A binder for this site has to satisfy two kinds of chemistry at once. The target offers greasy helix residues that want to be shielded from water, but acids and arginines sit close by, and a side chain that suits one neighbour may offend the next. A nearby loop adds exposed backbone, whose polar groups also need partners.

The target is ribosome-binding factor A from an unclassified Chloroflexota bacterium, a protein that helps mature the small ribosomal subunit. The binder is a small protein of three helices. Every structure and every outcome here comes from computation, not from a laboratory measurement.

Target sequence: MATTRRQKRIGELLKEELGILLLREARDPRLVGVTVTEVEISPDLGHARVFISLIGDEAERAGALEALDHASGFLRRQLAGRLDLRRVPRLSFHFDESMERGQRILSILHQIEQAHEDEET

Starting binder, the first parent sequence: MSEKEKVKKAYEILRKILKTLENLVKDLKEEQERISSDEIEYLIEVLEKQIKRLKRFLKEPSPPYQIFFARQYFKEQLEKIKERIKEIQ

Computed backbone of the complex, before any changes:
Amino acid sequence: MATTRRQKRIGELLKEELGILLLREARDPRLVGVTVTEVEISPDLGHARVFISLIGDEAERAGALEALDHASGFLRRQLAGRLDLRRVPRLSFHFDESMERGQRILSILHQIEQAHEDEET
Amino acid sequence: MSEKEKVKKAYEILRKILKTLENLVKDLKEEQERISSDEIEYLIEVLEKQIKRLKRFLKEPSPPYQIFFARQYFKEQLEKIKERIKEIQ
């Protein structure tokens, strides 16, 4: 599906700001370790699908989704202040399915490994 | 580099990350004794959760793609935690 330059720019801004908010402002222990991997914003900019990852057991992963849904109002208020947007999109949270994304992850990791070929630590 | 060598290197990196996380917990617990802080207490909780998860991950065999993913995941988690610690100091 074609994504406009505006959608892509706003998606990247949301991804960056959500990552910061989850680390610095959200104090729910169930959100510990949650990483935002991608944000897909709707064409009308009213809805954002936020994809997350978490290395944890099934209960921890389910708890993280519950915590994110509970925190969605807080996150939207914080985003409004940080992004100077008249309307912040509604947020929905989805796990980034690791098995379906494994090959893309391997491609990204191979690129990173070439950059780290001299790493000795 | 062969896949086998890449896997071995990824495990080495994961074990180094684990040691770094454990050292950060030790340092923060010493600081907590000097200055009681909700921020430090929270960071200790964060670190201990990630240590437990990484230890659990390392105890079970995983396919190479999961090992490569975990290496990047825990590397990013460590860097975020380090950044947060700098902000407190």

Does a mutant with R to E at position 53 in helix 2, plus F to I at position 69 and A to V at position 70 in helix 3, have better affinity for the target than the parent sequence? No, its predicted affinity is poorer. Neither protein settles into a trustworthy modelled pose, so contacts can't explain the drop. The parent sequence stays.

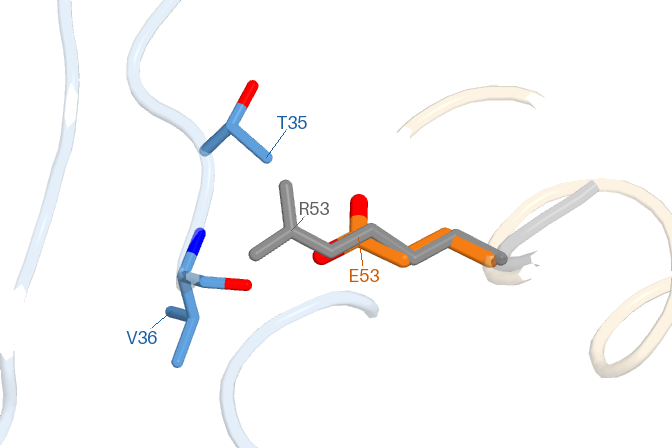
R to E at position 53, with target residues T35 and V36; the old side chain is gray, the new one orange and the target blue. Dashes in these pictures mark polar contacts in a single prediction; the description keeps to bonds found in a majority of the models.

How would you characterise the impact of E to K at position 45 in helix 2, with F to Q at position 69 and K to R at position 75 in helix 3, on the bound state? It is predicted to be destabilised. Position 69 loses an aromatic ring for a polar chain, but with no reliable pose before or after, the cause stays open. The parent sequence is kept.

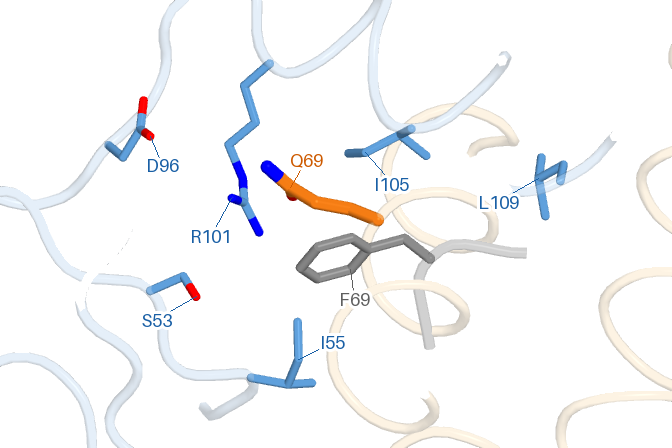
F to Q at position 69, with target residues S53, I55, D96, R101, I105 and L109.

Assume three helix 2 substitutions are introduced: E to K at position 39, Y to F at position 42 and R to M at position 56. Is binding to the target predicted to drop? Yes, it is. The modelled placement is again too uncertain to show which contacts matter, so no substitution can be singled out. The parent sequence is unchanged.

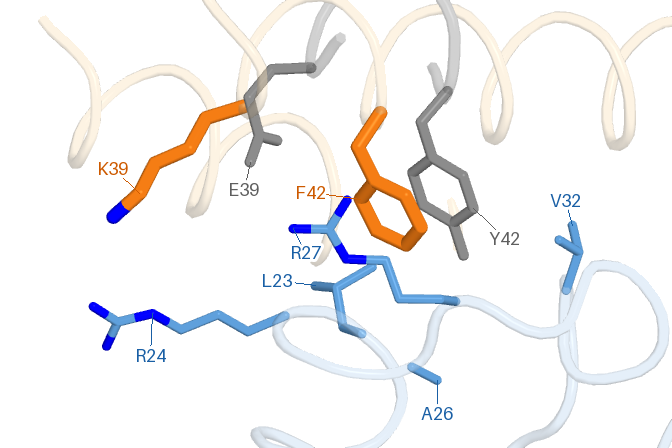
Y to F at position 42 and E to K at position 39, with target residues L23, R24, A26, R27 and V32.

How would you describe the impact on binding of K to Y at position 6 and K to I at position 9 in helix 1, together with Q to S at position 72 in helix 3? Positive, most likely: the mutant is predicted to bind better. Y6 now grazes the target's E113, while I9 and S72 make no lasting contact. That is too little to explain the gain. This mutant becomes the parent sequence.

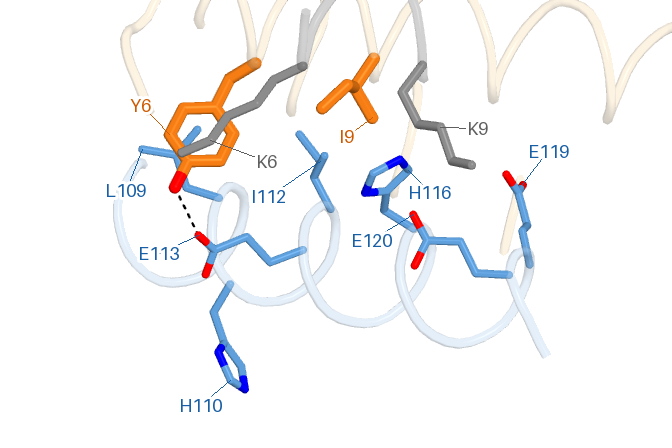
K to Y at position 6 and K to I at position 9, with target residues L109, H110, I112, E113, H116, E119 and E120.

Should Y to W at position 6 and K to A at position 16 in helix 1, with F to V at position 68 in helix 3, go into the affinity-maturation round? Optional; predicted binding seems unaffected. W6 leaves E113 and rests on the target's L109 and I112. V68 still covers I105 and L109, as F68 does, and position 16 touches nothing steadily in either version. Elsewhere, the binder's Q77 loses a hydrogen bond to the backbone of G33, which may offset the new greasy contact. The parent sequence stays.

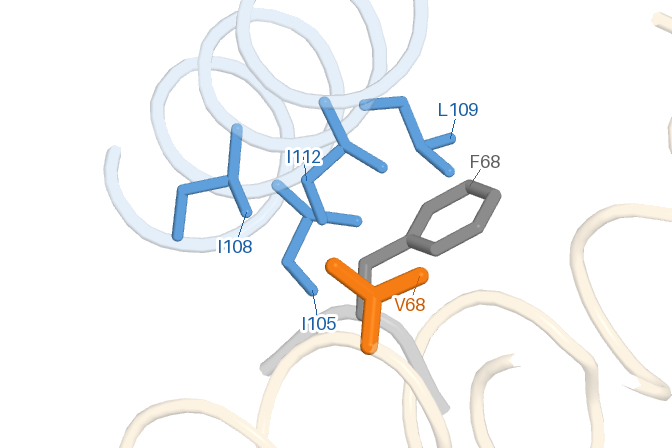
F to V at position 68, with target residues I105, I108, L109 and I112.

Does a mutant with I to L at position 13 in helix 1 and Y to W at position 42 in helix 2 have better affinity than the parent sequence? Yes, much better predicted affinity. L13 finds the target's I112 and A115, where I13 has no steady contact. W42 keeps Y42's contact with R27 and adds P29 and V32, probably helped by its larger aromatic surface. K16 also reaches E119, and R56 forms a salt bridge with D57. The two substitutions arrive together, so they share the credit, and this mutant is the new parent sequence.

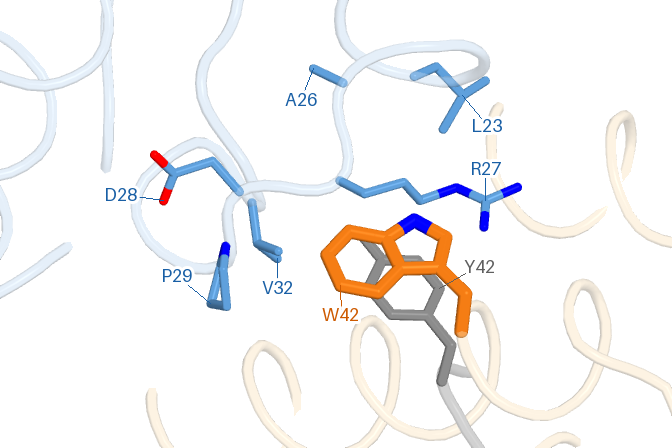
Y to W at position 42, with target residues L23, A26, R27, D28, P29 and V32.

How would you characterise the impact of three helix 3 substitutions, F to W at position 69, Y to F at position 73 and F to L at position 74, on the bound state? It is predicted to be strongly destabilised, and the model no longer finds a reliable pose. In the parent sequence, F69 covers the target's S53 and I55, F74 covers I55, and Y73 lies against G33, L54 and I55 while its side chain hydrogen-bonds to the backbone of G33. Phenylalanine has no hydroxyl to make that bond, a likely part of the loss. The parent sequence is retained.

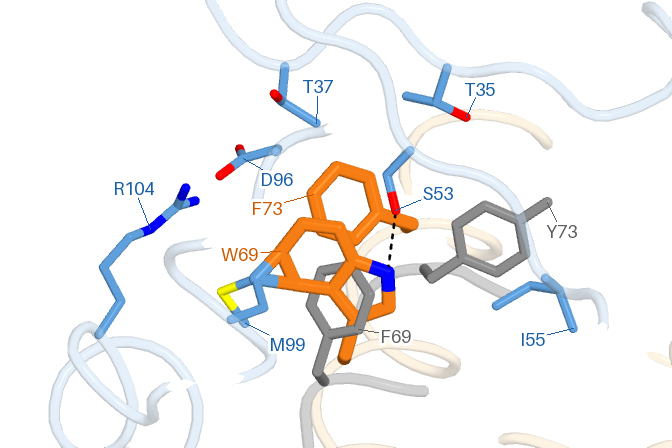
Y to F at position 73 and F to W at position 69, with target residues T35, T37, S53, I55, D96, M99 and R104.

Assume R to Y at position 56 in helix 2 and F to V at position 68 in helix 3 are introduced. Is binding predicted to drop? Yes, sharply. R56 forms salt bridges with the target's D57 and E60; Y56 has no steady contact, and an uncharged side chain can't replace those bridges. V68 still packs against L109 and I112, trading I105 for I108. R71 gains I112, but L13 loses it. The parent sequence doesn't change.

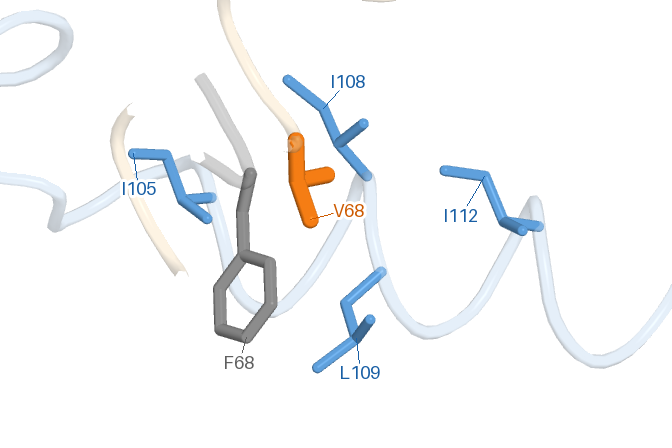
F to V at position 68, with target residues I105, I108, L109 and I112.

How would you describe the impact on binding of L to K at position 13 in helix 1, V to T at position 46 in helix 2 and Y to N at position 65 in helix 3? Strongly negative, most likely, in the prediction. L13 covers I112 and A115, whereas K13 only grazes E119; a charged chain is probably a poor match for that greasy patch. T46 keeps V46's contact with V32, and N65 swaps R101 for G102 and L106. Y6 also loses its hydrogen bond to E113, and I9 loses I112 and H116. The parent sequence stands.

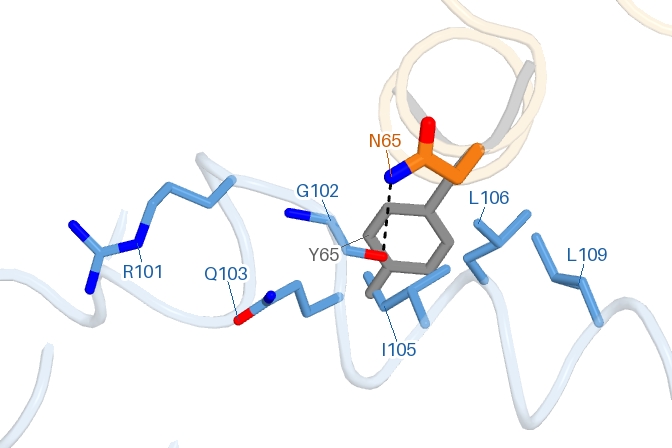
Y to N at position 65, with target residues R101, G102, Q103, I105, L106 and L109.

Should K to I at position 49 and K to M at position 52 in helix 2, with K to A at position 80 in helix 3, go into the affinity-maturation round? Yes; together they seem to boost predicted binding. I49 lies against the same P29 and V32 as K49, but its greasy side chain probably suits them better. M52 brushes E60, and A80 packs against L23, which K80 only grazes. R56 also gains packing against D57. This mutant takes over as the parent sequence.

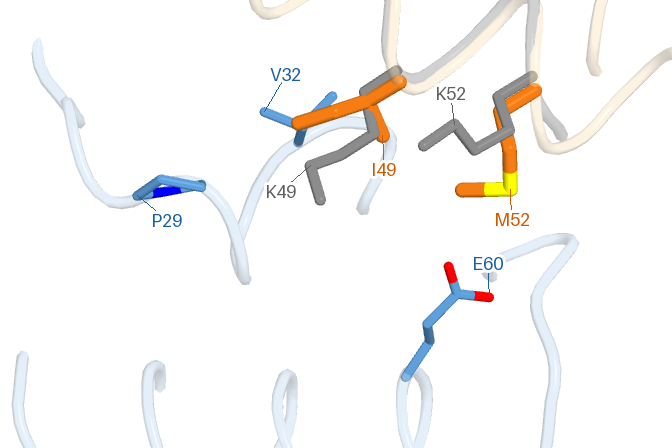
K to I at position 49 and K to M at position 52, with target residues P29, V32 and E60.

Does a mutant with A to V at position 10 in helix 1, plus W to D at position 42 and R to Y at position 56 in helix 2, have better affinity than the parent sequence? No, far poorer predicted affinity, with no dependable pose. The parent's W42 covers R27, D28, P29 and V32, R56 packs against D57 and bridges to D57 and E60, and A10 only skims I112. Aspartate has no aromatic surface to replace the tryptophan's, a probable contributor. The parent sequence remains.

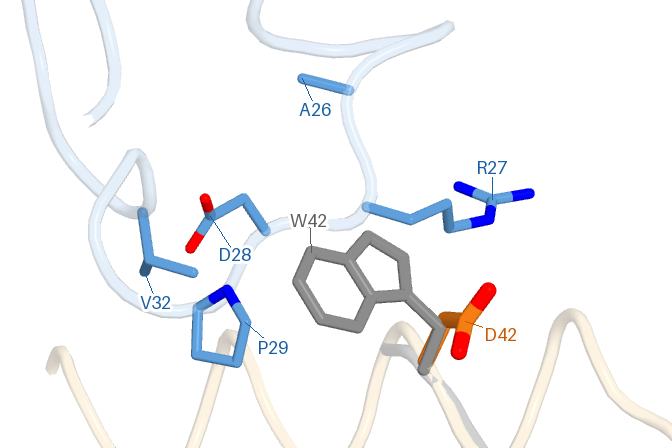
W to D at position 42, with target residues A26, R27, D28, P29 and V32.

How would you characterise the impact of Y to K at position 6 in helix 1, with R to Y at position 71 and R to M at position 84 in helix 3, on the bound state? It is predicted to be essentially unaltered. K6 gives up L109 and a hydrogen bond to E113 but gains a salt bridge with E113, a plausible exchange for a positive charge beside an acid. Y71 packs against Q111 and I112. M84 moves from R24, a like charge for R84, to L23, and E45 gains contact with P29. The parent sequence is kept.

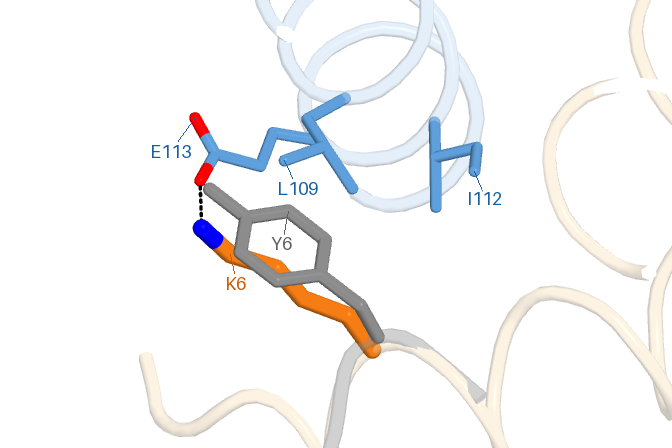
Y to K at position 6, with target residues L109, I112 and E113.

Assume R to M at position 71, Y to F at position 73 and F to V at position 74, all in helix 3, are introduced. Is binding predicted to drop? Yes, by a wide margin. F73 loses the side-chain hydrogen bond to G33's backbone, as expected without a hydroxyl, and shifts to T35, T37 and S53. V74 still covers I55, and M71 packs against I112. Y6 gains I112 and F57 gains I55, but L13 loses I112 and R56 loses its packing and salt bridge with D57. The parent sequence stays in place.

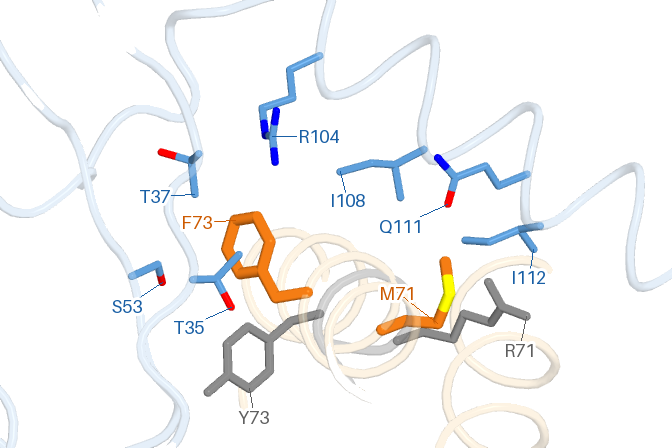
Y to F at position 73 and R to M at position 71, with target residues T35, T37, S53, R104, I108, Q111 and I112.

How would you describe the impact on binding of I to V at position 9 in helix 1, E to Q at position 39 in helix 2 and F to V at position 74 in helix 3? Strongly negative, most likely; the model also loses its confident pose. In the parent sequence, I9 packs against I112 and H116, E39 forms a salt bridge with R27, and F74 covers I55. Neutral Q39 can't form that bridge, which may contribute. The parent sequence is unaltered.

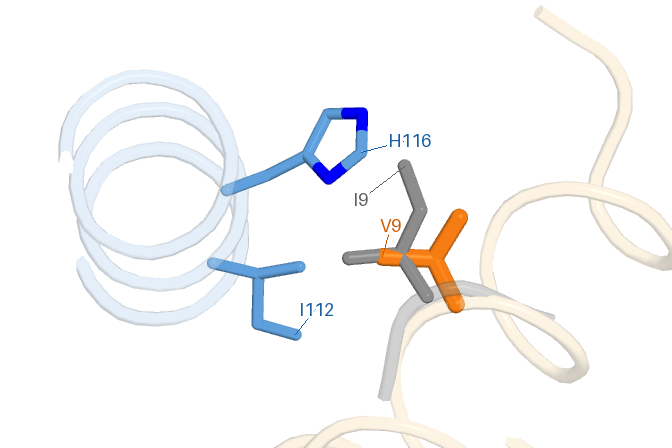
I to V at position 9, with target residues I112 and H116.

Should E to V at position 39 and E to Q at position 45 in helix 2, with Y to K at position 73 in helix 3, go into the affinity-maturation round? No; they seem to undermine predicted binding severely, and no reliable pose remains. At stake are E39's salt bridge with R27, E45's light touch on P29, and Y73's packing on G33, L54 and I55 with its bond to G33's backbone. Valine carries no charge to answer R27, one likely cost among several. The parent sequence holds.

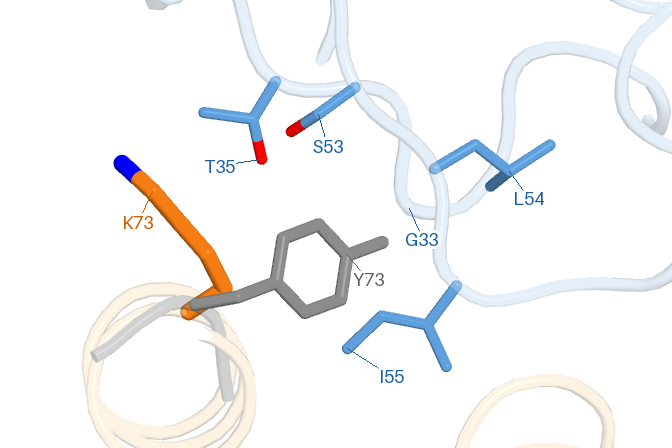
Y to K at position 73, with target residues G33, T35, S53, L54 and I55.

Does a mutant with L to E at position 13 in helix 1, plus Y to W at position 73 and A to L at position 80 in helix 3, have better affinity than the parent sequence? No, poorer predicted affinity. E13 abandons I112 and A115, plausibly because a charged group suits a greasy patch badly. W73 keeps Y73's packing on G33, L54 and I55 but not its hydrogen bond, L80 still packs against L23, and Y6 loses L109. The parent sequence carries on.

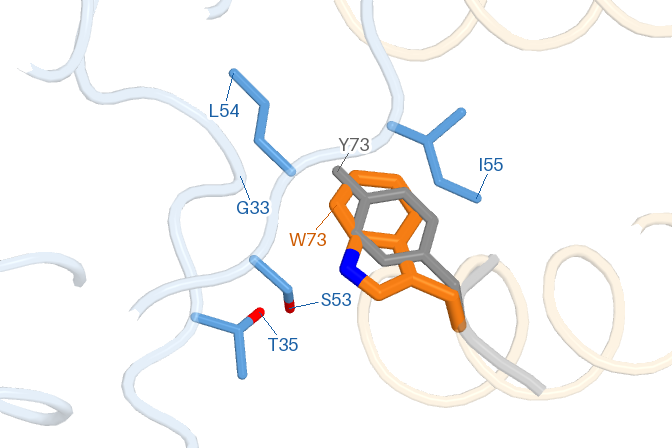
Y to W at position 73, with target residues G33, T35, S53, L54 and I55.

How would you characterise the impact of three helix 2 substitutions, Q to L at position 50, R to Y at position 53 and R to K at position 56, on the bound state? It is predicted to be strongly destabilised, with no trustworthy pose. The parent's Q50 packs against V32, R53 bridges to E60 and hydrogen-bonds through its side chain to V32's backbone, and R56 bridges to D57 and E60. Y53 lacks the charge to bridge to E60, a probable cost; K56 keeps its charge, so its share is unclear. The parent sequence persists.

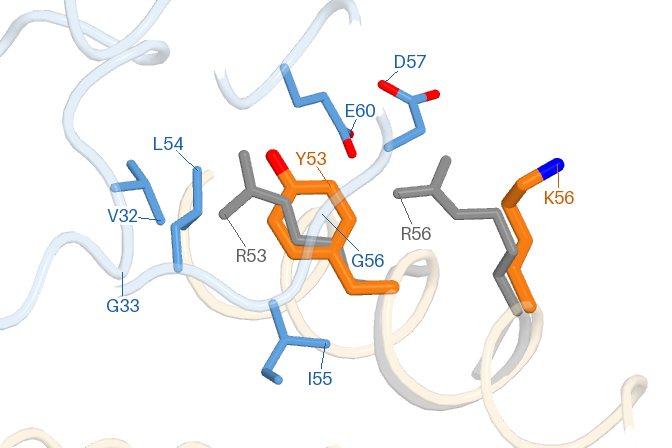
R to Y at position 53 and R to K at position 56, with target residues V32, G33, L54, I55, G56, D57 and E60.

Assume W to D at position 42 in helix 2 and R to T at position 71 in helix 3 are introduced. Is binding predicted to drop? Yes, steeply. D42 has no steady contact where W42 covers R27, D28, P29 and V32, so the lost aromatic surface probably matters. T71 packs against I112, which R71 only grazes. E39 loses its salt bridge with R27, and R84 no longer sits near the like-charged R24. The parent sequence is still the one to keep.

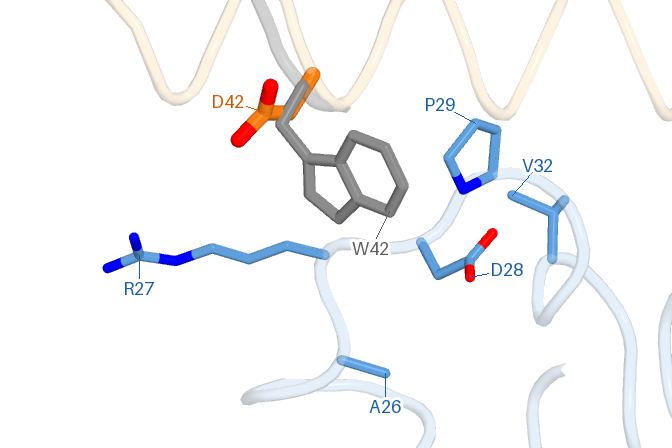
W to D at position 42, with target residues A26, R27, D28, P29 and V32.

The best design overall is therefore the mutant that brings in I49, M52 and A80 on top of Y6, I9, L13, W42 and S72. It is predicted to bind far better than the starting binder, in a confident modelled pose.

Final binder sequence: MSEKEYVKIAYELLRKILKTLENLVKDLKEEQERISSDEIEWLIEVLEIQIMRLKRFLKEPSPPYQIFFARSYFKEQLEAIKERIKEIQ

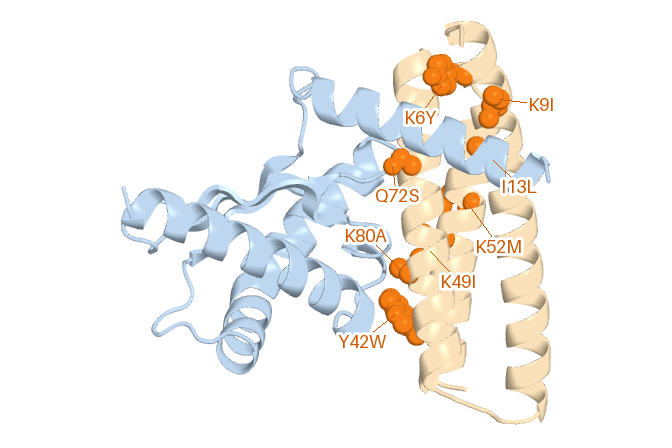
The whole final complex, with the target pale blue, the binder pale orange and the side chains that differ from the start shown as orange spheres.

What does this target want from a binder? The predictions favor a broad aromatic at position 42, over the target's R27, P29 and V32: tryptophan arrives with a large gain, and both mutants with aspartate there fare far worse. Greasy side chains suit position 13, facing I112 and A115, and position 49, facing P29 and V32. Lysine or glutamate at position 13 appears only in losing mutants.

Charge belongs where it has a partner. The predictions favor keeping arginines at positions 53 and 56, near E60 and D57, and glutamate at position 39, near R27. Tyrosine at position 73 pairs packing with a hydrogen bond to G33's backbone, and phenylalanine, tryptophan and lysine there all come in losing mutants. F69 and F74 also look worth keeping. Position 6 is more forgiving: tyrosine, tryptophan and lysine there give similar predictions.

What to avoid is charge against the greasy patches, and the loss of an ion pair with nothing to replace it. Since every mutant combines substitutions, these are leanings about single positions, not proofs.